# Side-chain swaps in a minibinder against an Oceanirhabdus DUF3343 protein

Target, a DUF3343 domain-containing protein from Oceanirhabdus (possibly a single domain of it): MDKIYLITFKNTHDAIKGESIANKKNVKVRVMPTPTKITKSCGISLEMNHENMLILKEEIKKEKMNINNIYLIKNGEYISSEIDNI

Starting minibinder, 93 residues: SDDEEIAEEVERFAHMLKRLIPNIPEDEIVDIVAEVIVDFLRYLRDKFGPDDPNNDDDDELYEEIIDLILDVLEEEYDIDVDAIRDKIRRRMR

The target site combined a helix, running from T12 to N23, with strand residues R30 to P33 and I44, bordered by loop residues such as N11 and G43. The binder's first helix lay across it, presenting E9, R12, F13, M16, R19, L20 and N23. Its second helix added I32, V36, F40 and Y43. All structures and binding outcomes here were computed, not measured.

## 1. M16I/R19N/L20M/N23F

The M16I/R19N/L20M/N23F mutant showed reduced predicted binding relative to the starting baseline. Binder positions 16 and 20 kept their hydrophobic packing, but R19N removed a salt bridge to target E19, and N23F removed hydrogen bonds to target R30 and the V31 backbone. The new nonpolar contacts probably did not make up for those losses.

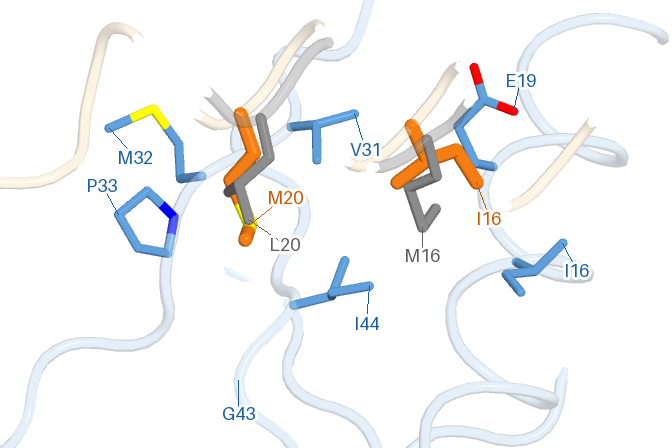
M16I and L20M, with old side chains in gray, new ones in orange, and target residues including I16, V31 and I44 in blue. These views use one predicted model apiece and draw its polar contacts as dashes; the text follows the consensus of the predictions, so the two can differ.

## 2. F13L/N23R

The predicted effect of F13L/N23R was favorable, and it became the baseline. Leucine covered target T12 and I16 as phenylalanine had. The new arginine lay against target M32 and P33, despite the positive charge of target R30 nearby. Elsewhere, binder R12 gained a salt bridge to target E19, and binder V36 a backbone hydrogen bond to target T12. The helices may have seated better, though neither swap could be credited alone.

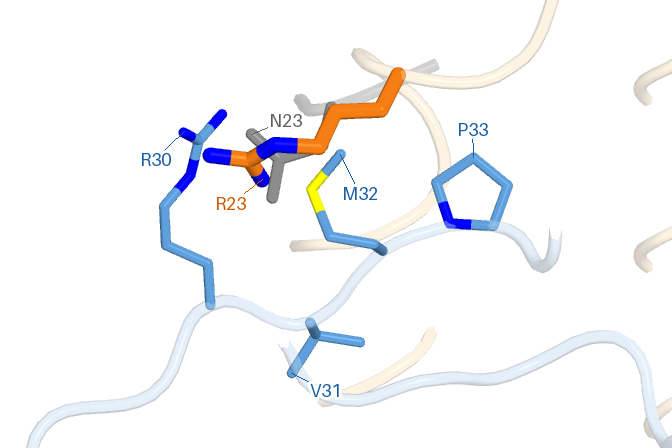
N23R beside target R30, V31, M32 and P33.

## 3. E9L/R23M/F40T/Y43H

Following E9L/R23M/F40T/Y43H, modelled binding was severely impaired. Methionine and histidine kept their predecessors' packing, but E9L lost a hydrogen bond to target H13. The small threonine only grazed target T12, whereas binder F40 had covered both T12 and I16. That likely left the target helix poorly buried.

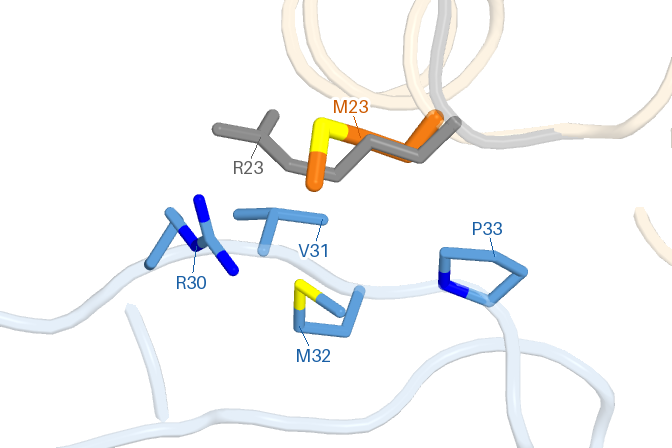
R23M beside target R30 through P33.

## 4. R12A/R19K/D52A/N55F

With R12A/R19K/D52A/N55F, recognition of the target was expected to deteriorate sharply. Both binder arginines had formed salt bridges with target E19, while loop residues D52 and N55 of the binder had made no consistent contact. The mutant could not be placed reliably, so its contacts offered no explanation.

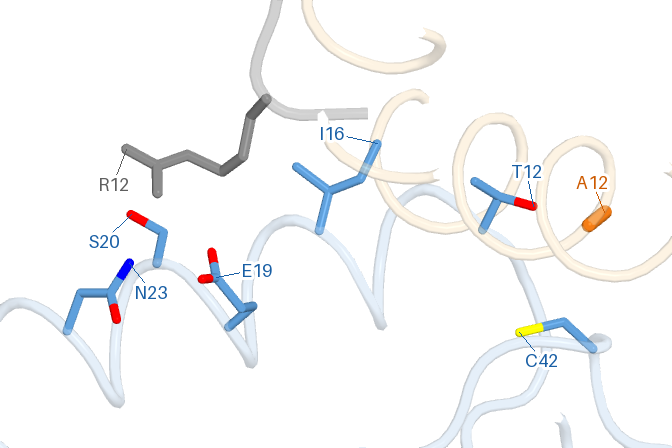
R12A, with the mutant overlaid on the baseline pose, near target I16, E19 and S20.

## 5. L13N/Y43E

The L13N/Y43E mutant showed greatly reduced predicted binding. Binder L13 had rested on target T12 and I16, and binder Y43 had packed against and hydrogen-bonded to target H13. Neither replacement held a contact, and the binder docked differently. Asparagine and glutamate are costly to take out of water, which may have made them poor covers for this surface.

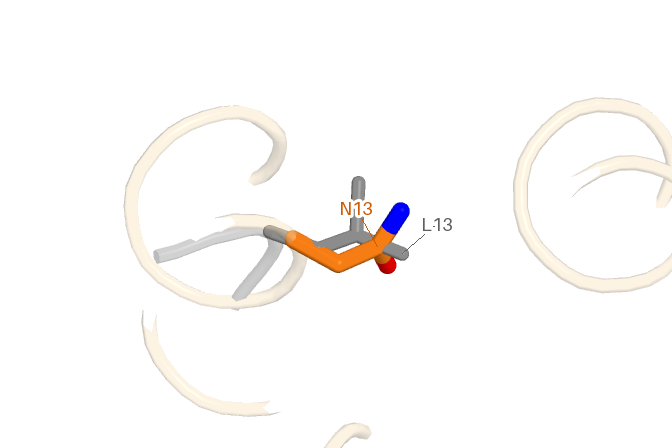
L13N, with the old binder overlaid on the new pose and no target residue near enough to draw.

## 6. R12D/M16A/D39N/Y43G

The computed effect of R12D/M16A/D39N/Y43G was strongly unfavorable, and no dependable complex emerged. In the baseline, binder M16 spanned target I16, E19, V31 and I44, while binder D39 hydrogen-bonded to the side chain and backbone of target T12. Plausible causes included stripping bulk from binder positions 16 and 43, neutralizing D39, and putting an acid near target E19.

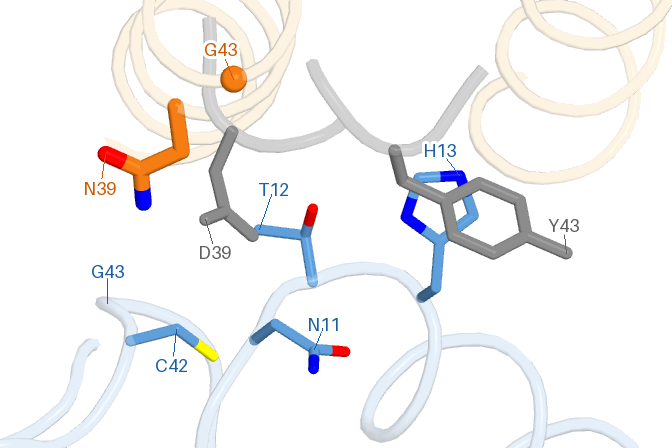
D39N and Y43G near target N11, T12 and H13.

## 7. L13F/R19K/L20F/R23Q

Following L13F/R19K/L20F/R23Q, the complex showed impaired predicted binding. Locally things looked reasonable: lysine kept the salt bridge to target E19, binder F20 reached target I44, and glutamine hydrogen-bonded to target R30. However, binder E9 lost its bond to target H13, and binder R12 lost target I16 and E19. The bulkier rings may have nudged the first helix.

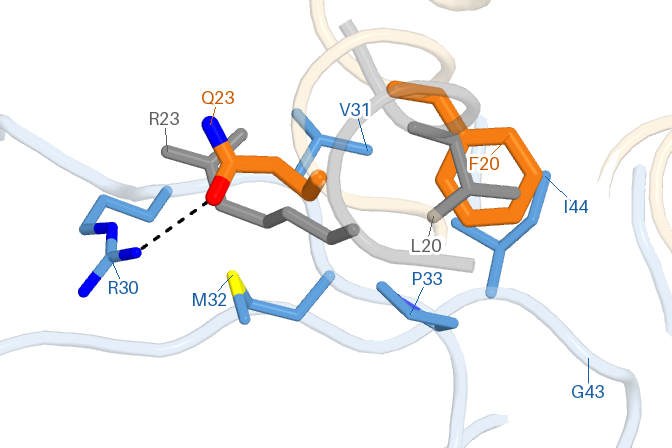
L20F and R23Q against target R30 through P33 and I44.

## 8. R23A/V36N

Recognition was predicted to deteriorate with R23A/V36N. Alanine still touched target P33 but no longer M32. Asparagine retained valine's packing against target T12, G43 and I44, trading a backbone hydrogen bond with T12 for a bond to the G43 backbone. The cost could have come from burying a polar amide, from reduced coverage of the strand, or from both.

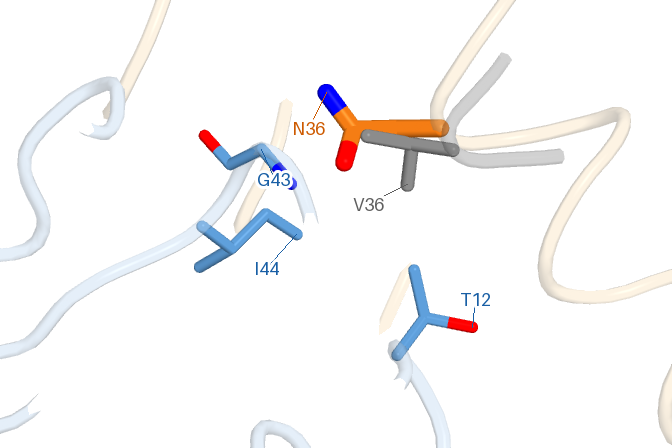
V36N among target T12, G43 and I44.

## 9. R12F/R19K/V36L/D39K

The R12F/R19K/V36L/D39K mutant showed much weaker predicted binding, with no trustworthy docking arrangement. Binder V36 and D39 had both fitted closely around target T12. A larger leucine could have crowded that spot, and the lysine side chain could not accept hydrogen bonds as aspartate can. R12F also removed a charged partner of target E19.

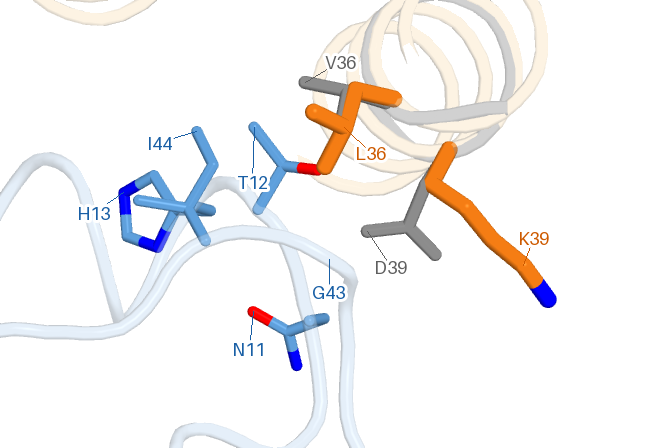
D39K and V36L, overlaid on the baseline pose, near target N11, T12, G43 and I44.

## 10. E9D/R19F/F40S/Y43L

For E9D/R19F/F40S/Y43L, the predicted effect was highly unfavorable, and the binder's position became uncertain. The swaps altered both hydrogen-bond partners of target H13, removed a salt-bridging arginine, and took both contacting aromatic rings off the second helix. Any of these could have contributed.

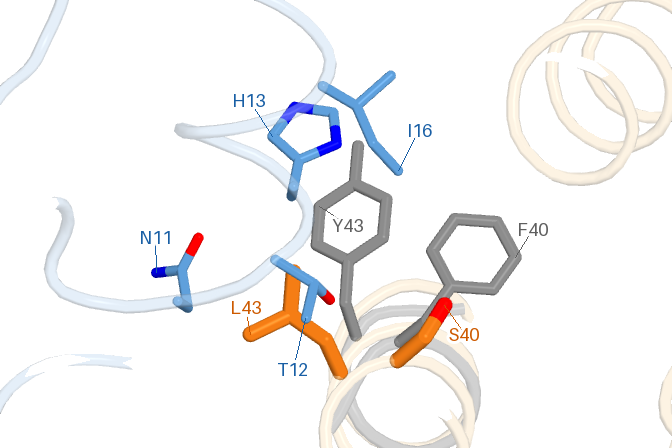
Y43L and F40S near target T12, H13 and I16.

## 11. R12A/R23N/Y77R/D78P

Following R12A/R23N/Y77R/D78P, modelled binding was essentially unchanged, so the baseline stayed. Alanine gave up the salt bridge to target E19, while asparagine restored hydrogen bonds to target R30 and the V31 backbone. Binder loop positions 77 and 78 made no lasting contact. Binder R12 thus appeared dispensable in this combination, suggesting that its loss alone did not explain mutant 4.

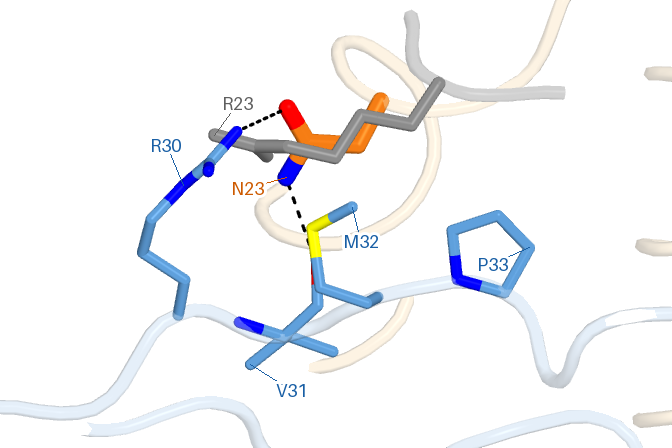
R23N alongside target R30, V31, M32 and P33.

## 12. L13K/R23K

With L13K/R23K in place, recognition was expected to fall steeply. The binder adopted another pose, in which its K13 had no stable contact and its K23 paired with target E19, away from target M32 and P33. As in mutant 5, a polar side chain at binder position 13 accompanied redocking, which suggested that this position needed to be hydrophobic.

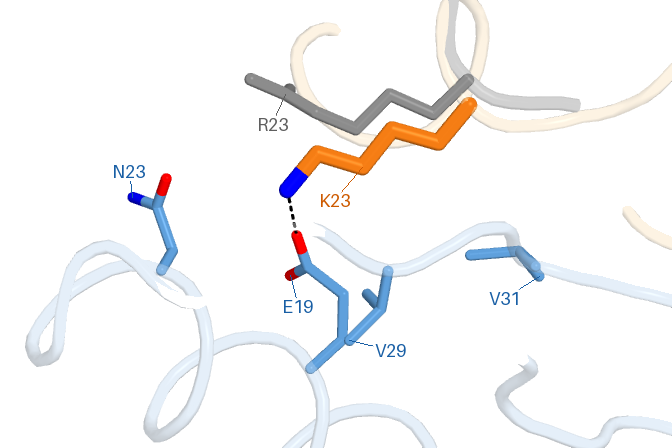
R23K, with the old binder overlaid on the new pose, near target E19, N23, V29 and V31.

## 13. L13I/R19M/L20I/R23F

The L13I/R19M/L20I/R23F mutant showed reduced computed binding. All four positions kept their packing partners, but methionine could not form the salt bridge to target E19. Binder R12 also lost touch with target S20, and binder V36 stopped packing against target T12. Hydrophobicity alone seemed insufficient; the lost charge or isoleucine's branching near the backbone may have mattered.

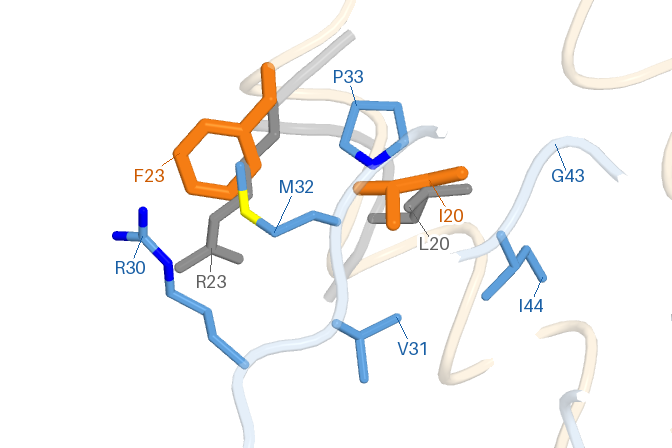
L20I and R23F against target V31, M32 and P33.

## 14. E9D/L20V/D39A/Y43Q

The modelled effect of E9D/L20V/D39A/Y43Q was very unfavorable. The pose shifted, and the shorter valine no longer reached target M32 or P33. Alanine lost aspartate's hydrogen bonds to target T12; glutamine took them over but left target H13. A new salt bridge from binder E28 to target R30 apparently did not compensate.

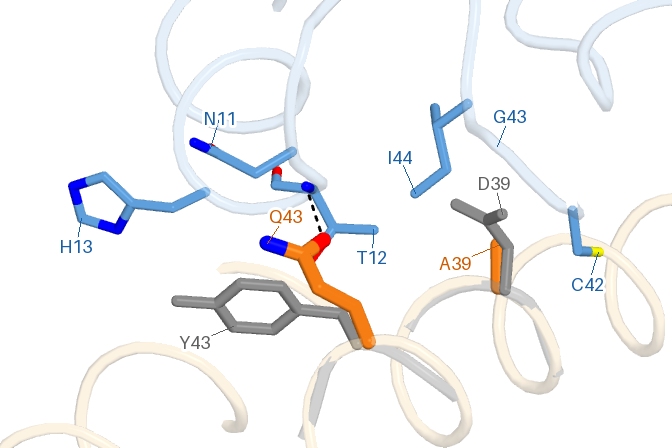
D39A and Y43Q, with the old binder overlaid on the new pose, near target N11, T12, H13 and G43.

## 15. E9R/M16E/R19Q/F40Y

After E9R/M16E/R19Q/F40Y, predicted binding was greatly impaired. Binder positions 9, 19 and 40 all lost steady contact. The glutamate at binder position 16 hydrogen-bonded to target H13 and still touched I16, but left target E19, V31 and I44. An acid was probably a poor match for a hydrophobic patch bordered by another acid.

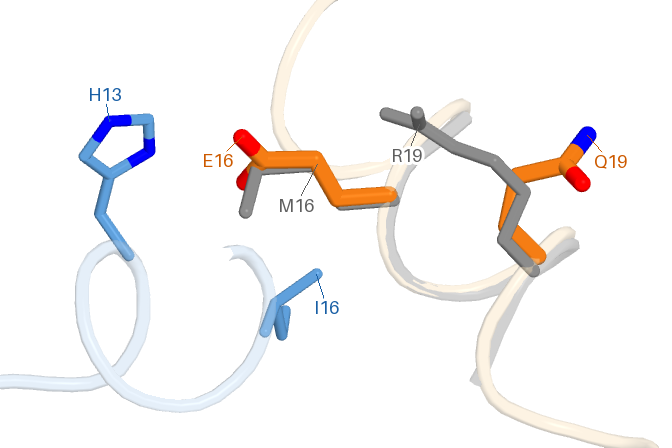
M16E and R19Q, with the old binder overlaid on the new pose, near target H13 and I16.

## 16. E9D/L13F/M16W/Y43R

With E9D/L13F/M16W/Y43R, recognition was predicted to deteriorate badly, and no convincing pose was found. Phenylalanine had fitted binder position 13 at the start, making the other swaps likelier suspects. Rigid tryptophan may have been too large for methionine's space, and both binder partners of target H13 changed as well.

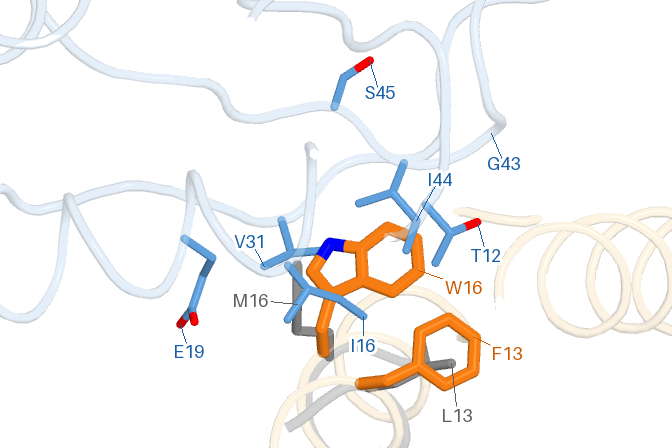
M16W and L13F, overlaid on the baseline pose, near target T12, I16, V31 and I44.

## 17. R12N/L13I/R19E/F40L

The R12N/L13I/R19E/F40L mutant showed lower predicted binding. Target E19 lost both salt bridges and now faced a glutamate on the binder. Isoleucine preserved the contacts of binder position 13, but binder L40 reached only target T12, no longer I16. Charge repulsion and thinner packing were both reasonable explanations.

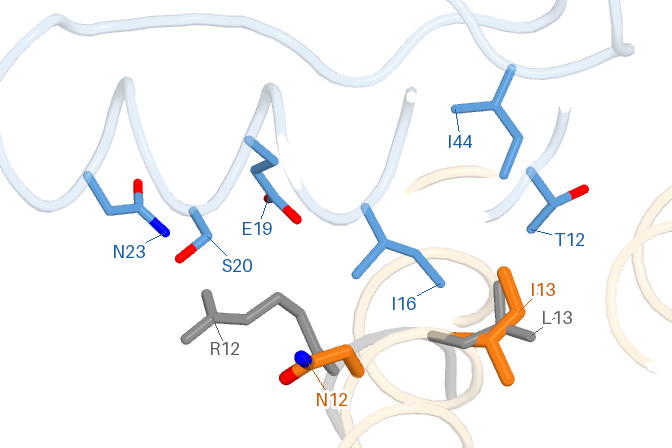
L13I and R12N near target T12, I16, E19 and S20.

## 18. E9L/R23F/F40E/Y43W

The predicted effect of E9L/R23F/F40E/Y43W was unfavorable. Leucine and tryptophan packed against target H13 without the former hydrogen bonds, although the new glutamate bonded to its backbone. Phenylalanine lay across target R30, M32 and P33. Meanwhile, binder R12 lost target E19 and S20, and binder L13 lost target T12, hinting at a looser fit along the first helix.

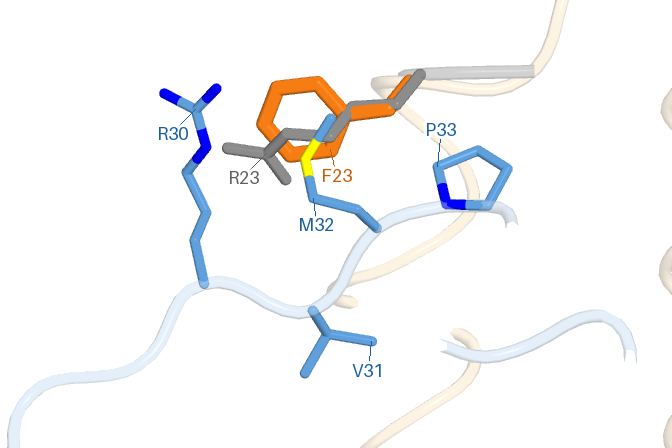
R23F against target R30, M32 and P33.

## 19. R19K/I32T/Y77R/I79V

Following R19K/I32T/Y77R/I79V, the complex showed improved predicted binding, and all four swaps were kept. Lysine stayed against target V31 but lacked arginine's salt bridge to target E19. Binder positions 32, 77 and 79 had no consistent target contact before or after. Binder E9 gained packing against target I16, and binder R23 a hydrogen bond to the target V31 backbone. Those gains may have helped, but the contacts did not reveal which swap was responsible.

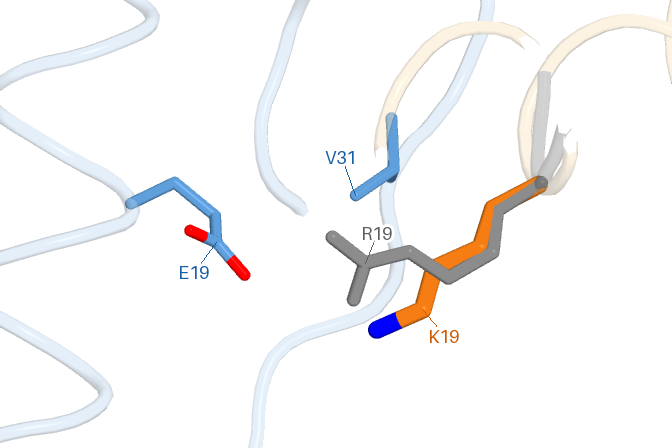
R19K beside target E19 and V31.

## What this target wants from a binder

Mutant 19 was the best design by predicted binding, carrying F13L/R19K/N23R/I32T/Y77R/I79V relative to the start, and its interface was modelled with confidence.

Final sequence: SDDEEIAEEVERLAHMLKKLIPRIPEDEIVDTVAEVIVDFLRYLRDKFGPDDPNNDDDDELYEEIIDLILDVLEEERDVDVDAIRDKIRRRMR

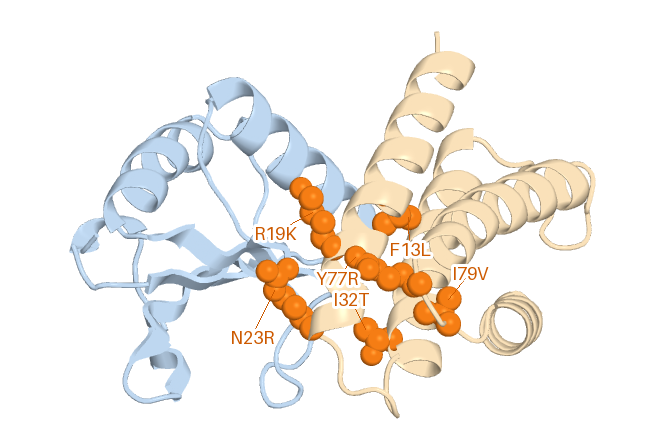
The whole final complex, with the target in pale blue, the binder in pale orange, and side chains that differ from the start as orange spheres.

Every mutant combined several swaps, so preferences at single positions remain inferences. The predictions favored a hydrophobic center of moderately sized side chains: binder L13 on target T12 and I16, flexible binder M16 between target I16 and I44, binder L20 on target V31 through P33, and compact binder V36 against target T12, G43 and I44.

Around that center, they favored an aspartate at binder position 39 to hydrogen-bond with target T12, a phenylalanine at 40 to cover target T12 and I16, and binder E9 and Y43 as hydrogen-bond partners for target H13. Positive charge near target E19 seemed useful, though the salt bridge from either binder position 12 or 19 could be lost in a suitable combination. Binder position 23 accommodated arginine or asparagine, both able to bond to the target V31 backbone.

The predictions argued against polar residues at binder position 13, tiny, acidic or very bulky ones at 16, acids facing target E19, and replacing binder D39, F40 or Y43. Exchanging the polar rim for hydrophobic side chains also fared poorly. Overall, they favored a closely fitted nonpolar center with its surrounding hydrogen bonds intact.